Designing a minibinder against an Immunity protein 63 domain-containing protein

The target, an Immunity protein 63 domain-containing protein from Enterobacteriaceae, is represented by this sequence, possibly a single domain: MLTNINDLQKQVDMLVAKIDFPAQSIILHTSPVGDGTPYISFENGKYNYICSERGYEFSRKVTSSIDELLYWIIYDFVHAVAVDYETL

The starting binder has 91 residues: RKKFFKILKKLKKKKKYKGIDEELYTDILKAVLFGNAPQIDKVLKEADDDDDDDEVDDKVLNKIDKIVKKERDKFVDVFKFLKKRAKKNNQ

This is the structural model for those sequences.
């Protein structure tokens, strides 16, 4: 069970390296960004993947599985890349 | 850019990965196609046809598939790997 963001960031970095996709990194947040960008908290043995905007939480996904959390992180990354390319 | 979305549609029909939702697979295809745009543009220019702006023949499509196959498969493998491990750990 991971309890700090640096260990989680390392696992995310390892997955990005496996994909071998050009020069993009995923930066994890542990406090609200305020624009809908997800942030992560560890609470009561569970990972929380939280979206908020201007102090209002509008989405929260909860899991005890680090692999499910990683799935959500990489999923959102791929979607953001696809959206950026589609609008260029 | 129209040709890229036409190519995307044809590649989705050509192969589907079981266990990956359609929206995720579409995003993966967009990422690898646009991320390799210079190589794909070269293949399109080398094609001896401007007969129809939106038509891509099977020979050209296969070349494009080869360009993106490795990266596409790596994305799919990572998502399948994570989904399998998450499912196992919920027991």
């Amino acid at each position: 069970m991971l309890t700090n963001i640096n260990d989680l960031q390392k696992q995310v970095d390892m997955l990005v390296a496996k994909i071998d996709f050009p020069a993009q990194s995923i930066i994890l947040h542990t406090s609200p960004v305020g624009d809908g960008t997800p942030y992560i908290s560890f609470e009561n043995g569970k990972y929380n993947y939280i979206c908020s905007e201007r102090g209002y939480e509008f989405s929260r996904k909860v899991t005890s599985s680090i692999d499910e959390l990683l799935y959500w992180i990489i999923y959102d990354f791929v979607h953001a890349v696809a959206v950026d390319y589609e609008t260029l | 850019r129209k040709k890229f979305f036409k190519i995307l549609k044809k590649l989705k029909k050509k192969k589907k990965y079981k266990g990956i939702d359609e929206e995720l697979y579409t995003d993966i295809l967009k990422a690898v196609l646009f991320g390799n745009a210079p190589q794909i543009d070269k293949v399109l220019k080398e094609a001896d046809d401007d007969d129809d702006d939106d038509e891509v023949d099977d020979k050209v499509l296969n070349k494009i598939d080869k360009i993106v196959k490795k990266e596409r498969d790596k994305f799919v493998d990572v998502f399948k790997f994570l989904k399998k491990r998450a499912k196992k750990n919920n027991q």

The site is mostly helical, comprising target L15 and I19, the adjoining loop residues D20 and F21, and a surface running from D67 to E86. Binder helix 3 covers a hydrophobic patch that includes target I19, Y71, I74 and V78, while helix 2 lies along target Y75, H79, A82 and Y85.

All structures and effects on binding described here are computed predictions, not laboratory measurements. Each round makes one change to the best design so far, called the incumbent, and compares the result with it.

Round 1. The change F4→Y adds a hydroxyl to a helix 1 residue that has no steady contact with the target. Predicted binding is unchanged. The tyrosine finds no lasting partner either, which probably explains the result, and the starting design remains the incumbent.

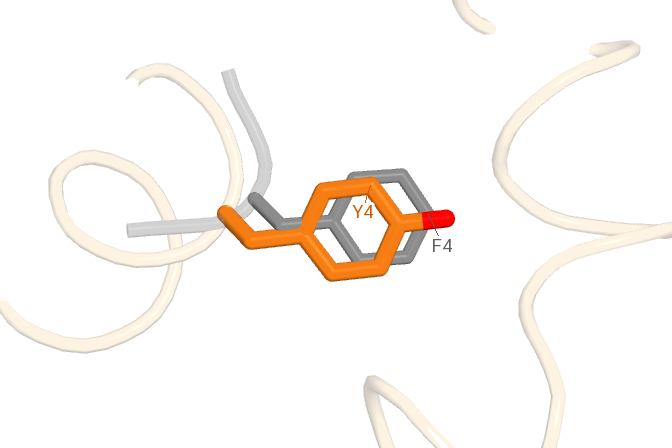
F4→Y, with no target residue near enough to draw; close-ups show the old side chain in gray, the new in orange and target residues in blue. The close-ups each come from a single predicted structure, whose polar contacts are dashed; the discussion ignores those that don't recur across predictions.

Round 2. Binder R85, in helix 3, rests against target D67 and forms a salt bridge with it. The change R85→N is predicted to be tolerated, without benefit, and is not kept. Asparagine still touches D67, and a new hydrogen bond from binder N89 to target S65 may offset the lost charge pair.

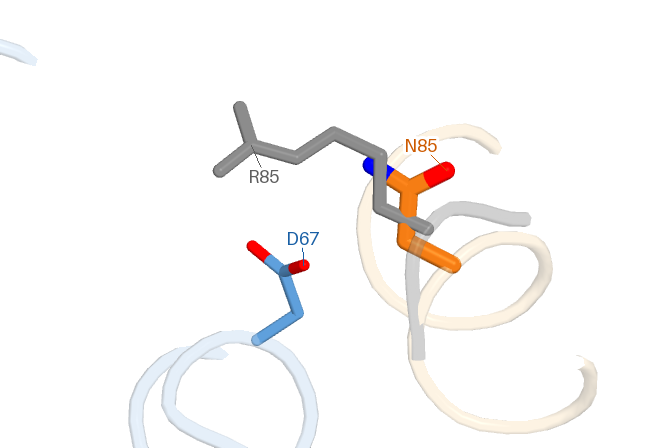
R85→N beside target D67.

Round 3. In helix 2, F34→V replaces an aromatic ring that lies against target Y85 with a small, branched side chain. Predicted affinity is higher, and this design becomes the incumbent. Valine contacts target V81, D84, Y85 and L88, and binder F4 now reaches Y85 and L88, although some packing against target H79 and D20 is lost. The smaller residue probably lets this end of the target settle closer to the binder.

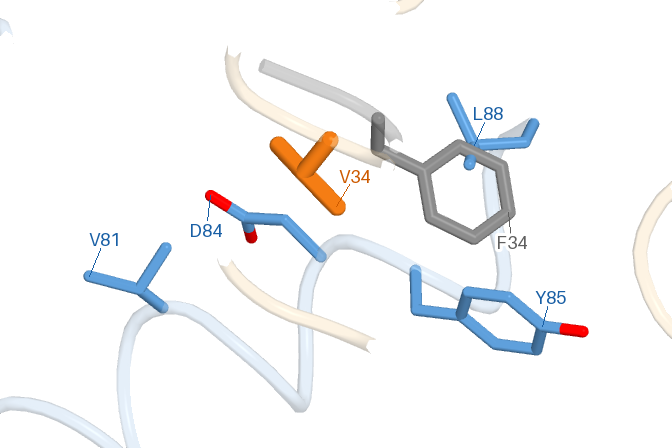
F34→V with target V81, D84, Y85 and L88.

Round 4. The change K30→I removes a positive charge from helix 2, where the lysine touches target A82 and Y85. The predicted effect is negative, so K30 stays. Isoleucine keeps those neighbors, but binder F4 and F5 lose their backbone hydrogen bonds to target Y85, and F4 parts from target L88. A branched hydrophobic residue may disturb an arrangement that the flexible lysine allows.

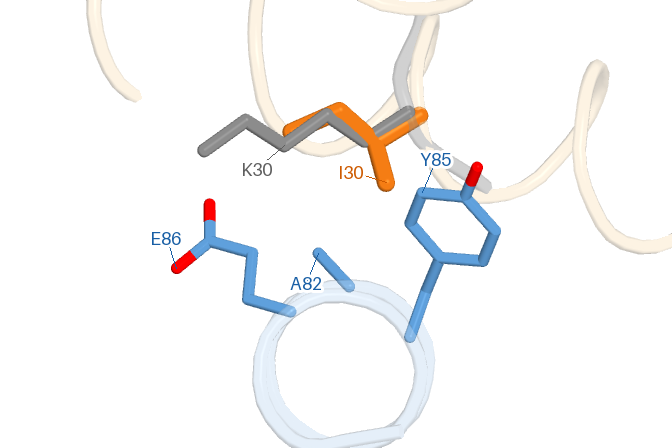
K30→I with target A82, Y85 and E86.

Round 5. Binder F79, in helix 3, sits among target Y71, I74, Y75 and V78, and F79→D puts a short acid there. The result is a predicted loss, and the change is discarded. Aspartate only grazes Y71, and nearby binder residues lose contacts with target D67 and Y71, despite gains elsewhere. The likely cost is uncovering a hydrophobic patch while placing a charge against it.

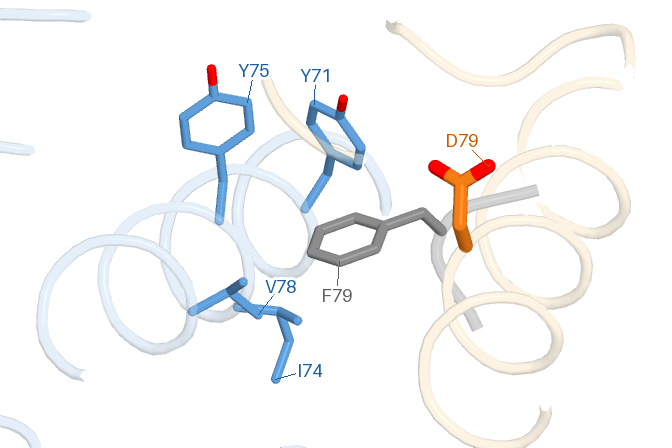
F79→D with target Y71, I74, Y75 and V78.

Round 6. The change K74→N shortens a helix 3 residue that leans on target I19. Predicted affinity is about the same, and K74 is retained. Asparagine still touches I19 and hydrogen-bonds to the backbone of target K18 and I19, while binder K70 gains a salt bridge with target D20. These polar contacts may do little more than replace interactions with water.

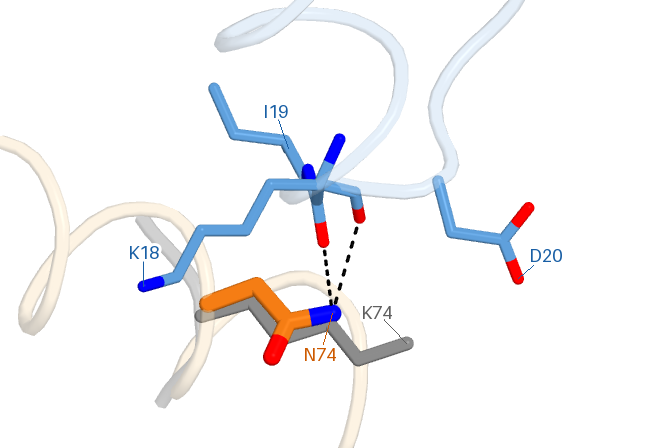
K74→N with target K18, I19 and D20.

Round 7. Binder D27, in helix 2, hydrogen-bonds to target H79 and touches A82. With D27→L, the predicted effect is neutral, and the incumbent stands. Leucine gives up the hydrogen bond but lies against target Y75, H79 and A82, suggesting an even trade of polar for nonpolar contact.

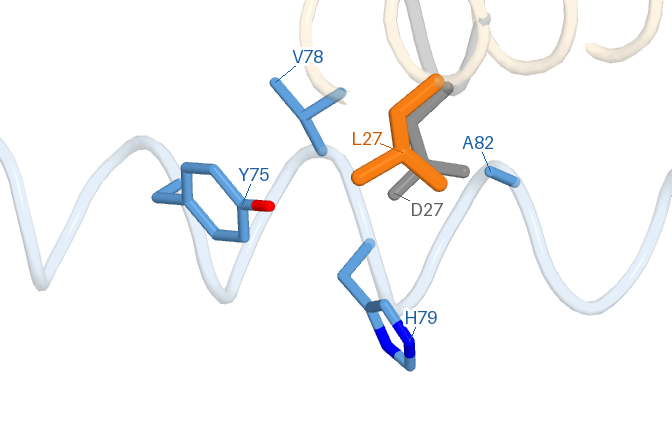
D27→L with target Y75, V78, H79 and A82.

Round 8. The change F79→Y adds a hydroxyl to the ring seated among target Y71, I74, Y75 and V78. Predicted binding is reduced, so phenylalanine stays. Tyrosine keeps all these neighbors and adds hydrogen bonds to the backbone of I74 and Y75, so the contacts alone do not explain the loss. Burying a polar group here may cost more than those bonds return.

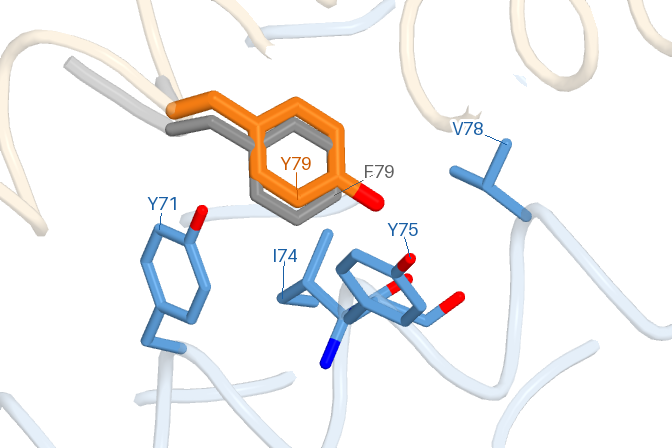
F79→Y with target Y71, I74, Y75 and V78.

Round 9. At the same position, F79→M offers target Y71, I74, Y75 and V78 a flexible side chain in place of the ring. It is predicted to be tolerated, with no advantage, and is not adopted. Methionine reaches all but V78; elsewhere, binder D21 gains a hydrogen bond to target Y75 and binder L33 leaves target Y85. Nonpolar character appears to matter more here than aromaticity.

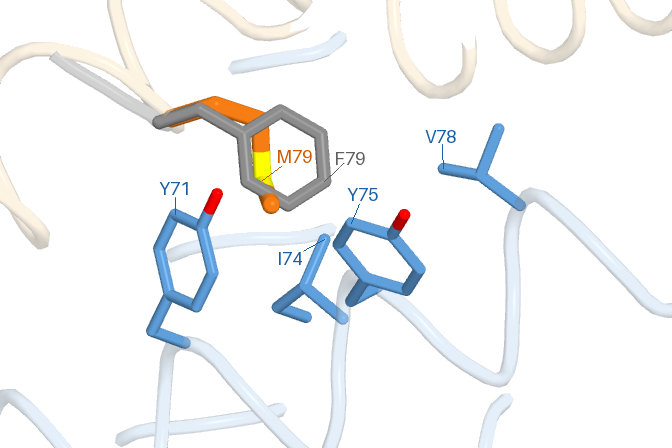
F79→M with target Y71, I74, Y75 and V78.

Round 10. The change D27→H replaces the helix 2 acid that bonds to target H79 and touches A82. There is no clear predicted gain or loss, and D27 remains. Like leucine, histidine contacts target Y75, H79 and A82 without the hydrogen bond, which therefore seems replaceable.

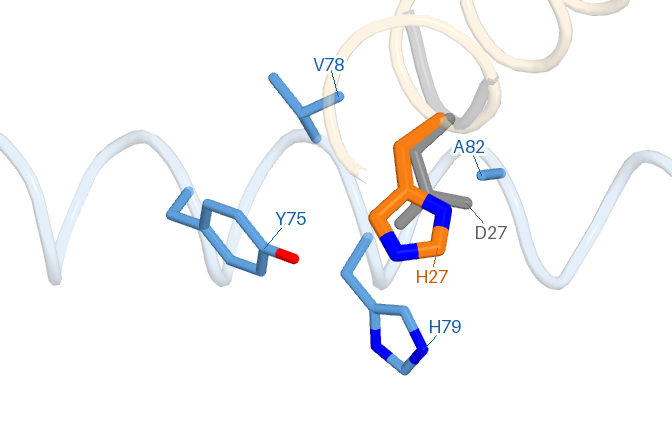
D27→H with target Y75, V78, H79 and A82.

Round 11. With K30→L, leucine takes the place of the lysine lying against target A82 and Y85. Predicted affinity is lower, and the change is dropped. Leucine keeps those contacts and adds target E86, and binder R1 and F5 make new contacts with Y85. As with isoleucine, however, binder F4 and F5 lose their backbone hydrogen bonds to Y85, and F4 leaves target L88. This shared disturbance of helix 1 is a plausible cause.

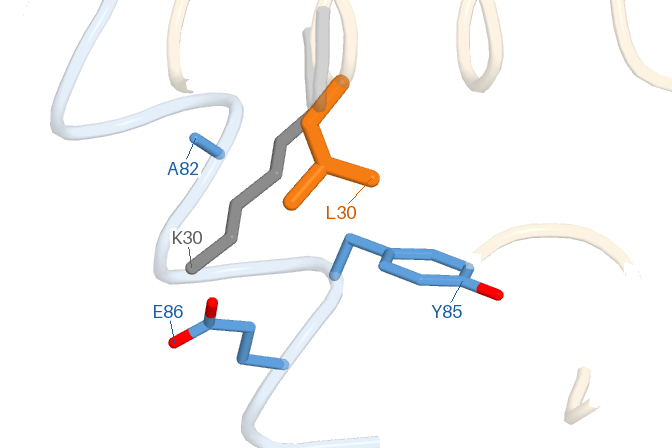
K30→L with target A82, Y85 and E86.

Round 12. Binder R1, in the N-terminal loop, only brushes target L88, and R1→S makes it small and neutral. The result is a large predicted gain, and this design becomes the incumbent. The backbone of S1 hydrogen-bonds to the backbone of L88. Since the serine hydroxyl takes no part in that bond, the benefit may come from removing arginine's bulk or charge so that the chains can meet.

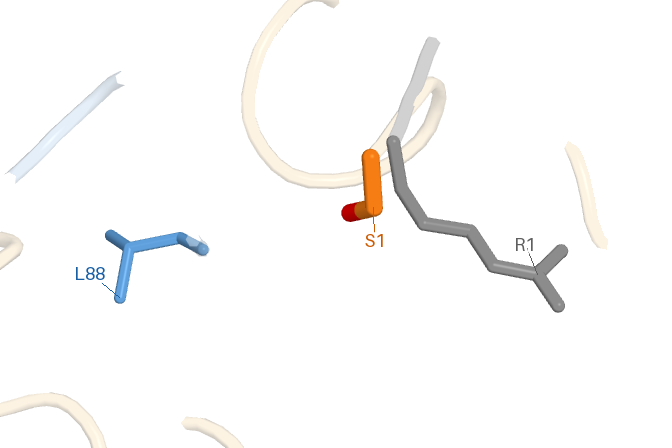
R1→S beside target L88.

Round 13. The change V78→I slightly enlarges a binder residue in helix 3 that touches target I19. Predicted binding is essentially unchanged, so valine stays. Isoleucine reaches target L15 as well as I19, and binder F75 picks up target F77, but the added contact is apparently too modest to matter.

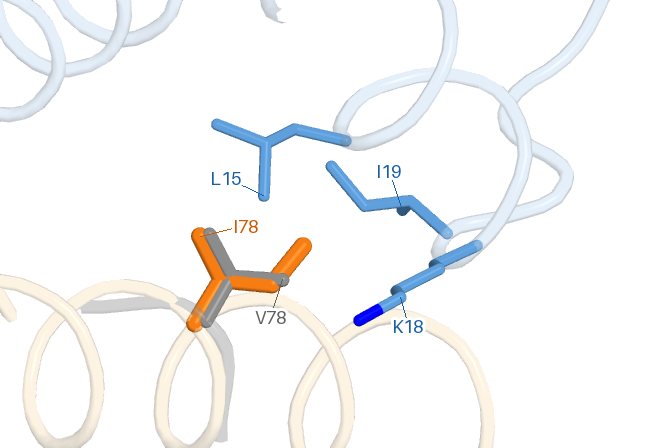
V78→I with target L15, K18 and I19.

Round 14. Binder F75, also in helix 3, spans target I19, F21 and V78. The predicted effect of F75→I is neutral, and the incumbent is kept. Isoleucine holds I19 and F21 but not V78, and binder K74 loses I19. A new contact between binder A31 and target F21 may compensate.

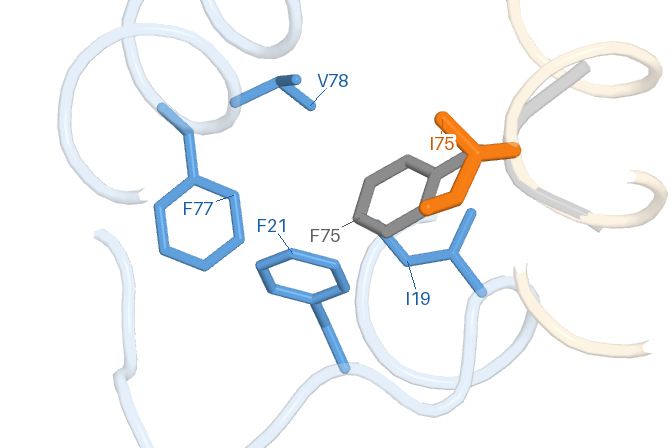
F75→I with target I19, F21, F77 and V78.

Round 15. In helix 1, F5→L alters a residue whose backbone hydrogen-bonds to target Y85. Predicted affinity holds level, and F5 is retained. Leucine makes the same bond, which evidently does not require an aromatic side chain.

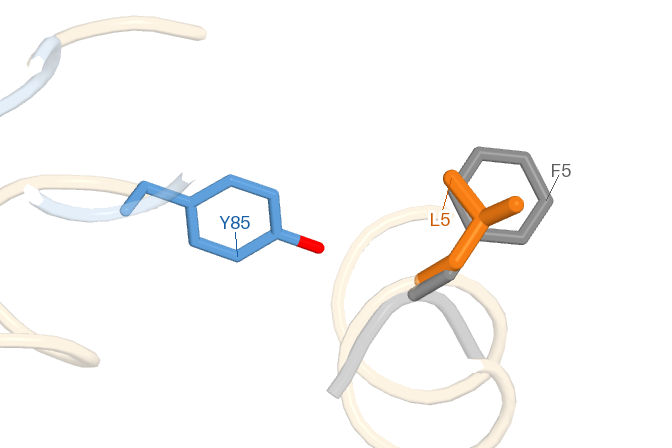
F5→L beside target Y85.

Round 16. The change F4→Y returns in a different setting, since binder F4 now lies against target Y85 and L88 and bonds to Y85 through its backbone. Predicted binding is again unchanged, and F4 stays. Tyrosine reproduces these contacts, and its hydroxyl seems to add nothing.

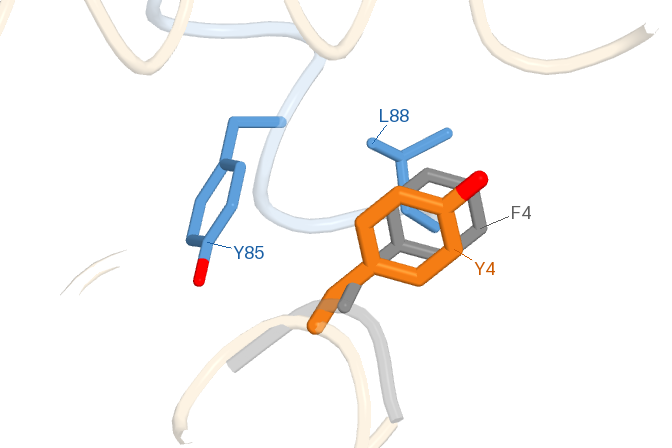
F4→Y with target Y85 and L88.

The best design carries F34→V and R1→S. Its interface is modelled with confidence, and its predicted binding is greatly improved over the start.

Its sequence is: SKKFFKILKKLKKKKKYKGIDEELYTDILKAVLVGNAPQIDKVLKEADDDDDDDEVDDKVLNKIDKIVKKERDKFVDVFKFLKKRAKKNNQ

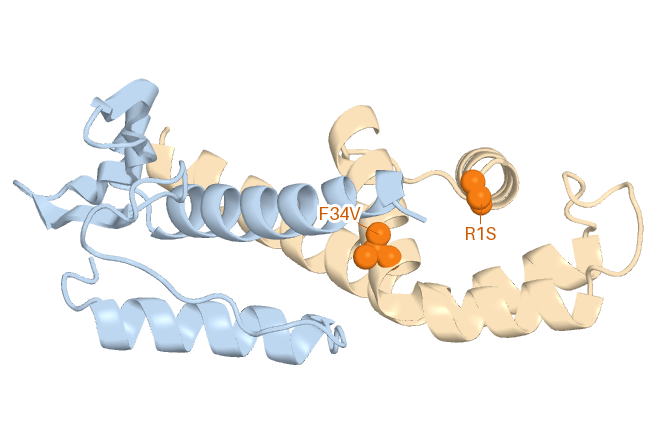
The final complex, with the target in pale blue, the binder in pale orange and the changed side chains, S1 and V34, as orange spheres.

For this target, the predictions favor a binder that covers the hydrophobic helical surface and fits closely around target Y85 and L88. Binder position 79 needs a sizeable nonpolar side chain, phenylalanine or methionine, against target Y71, I74 and Y75. Binder positions 75 and 78, both facing target I19, also accept isoleucine, while binder L82 extends the hydrophobic contact but is untested. Near target L88, smaller residues are favored: valine over phenylalanine at binder position 34, and especially serine over arginine at position 1. Lysine is preferred at binder position 30, apparently because it preserves the backbone bonds from helix 1 to target Y85.

The changes to avoid, by these predictions, are aspartate or tyrosine at binder position 79 and isoleucine or leucine at position 30. Binder positions 4, 5, 27, 74 and 85 tolerate the alternatives tried, and an extra hydrogen bond or contact does not by itself raise predicted affinity.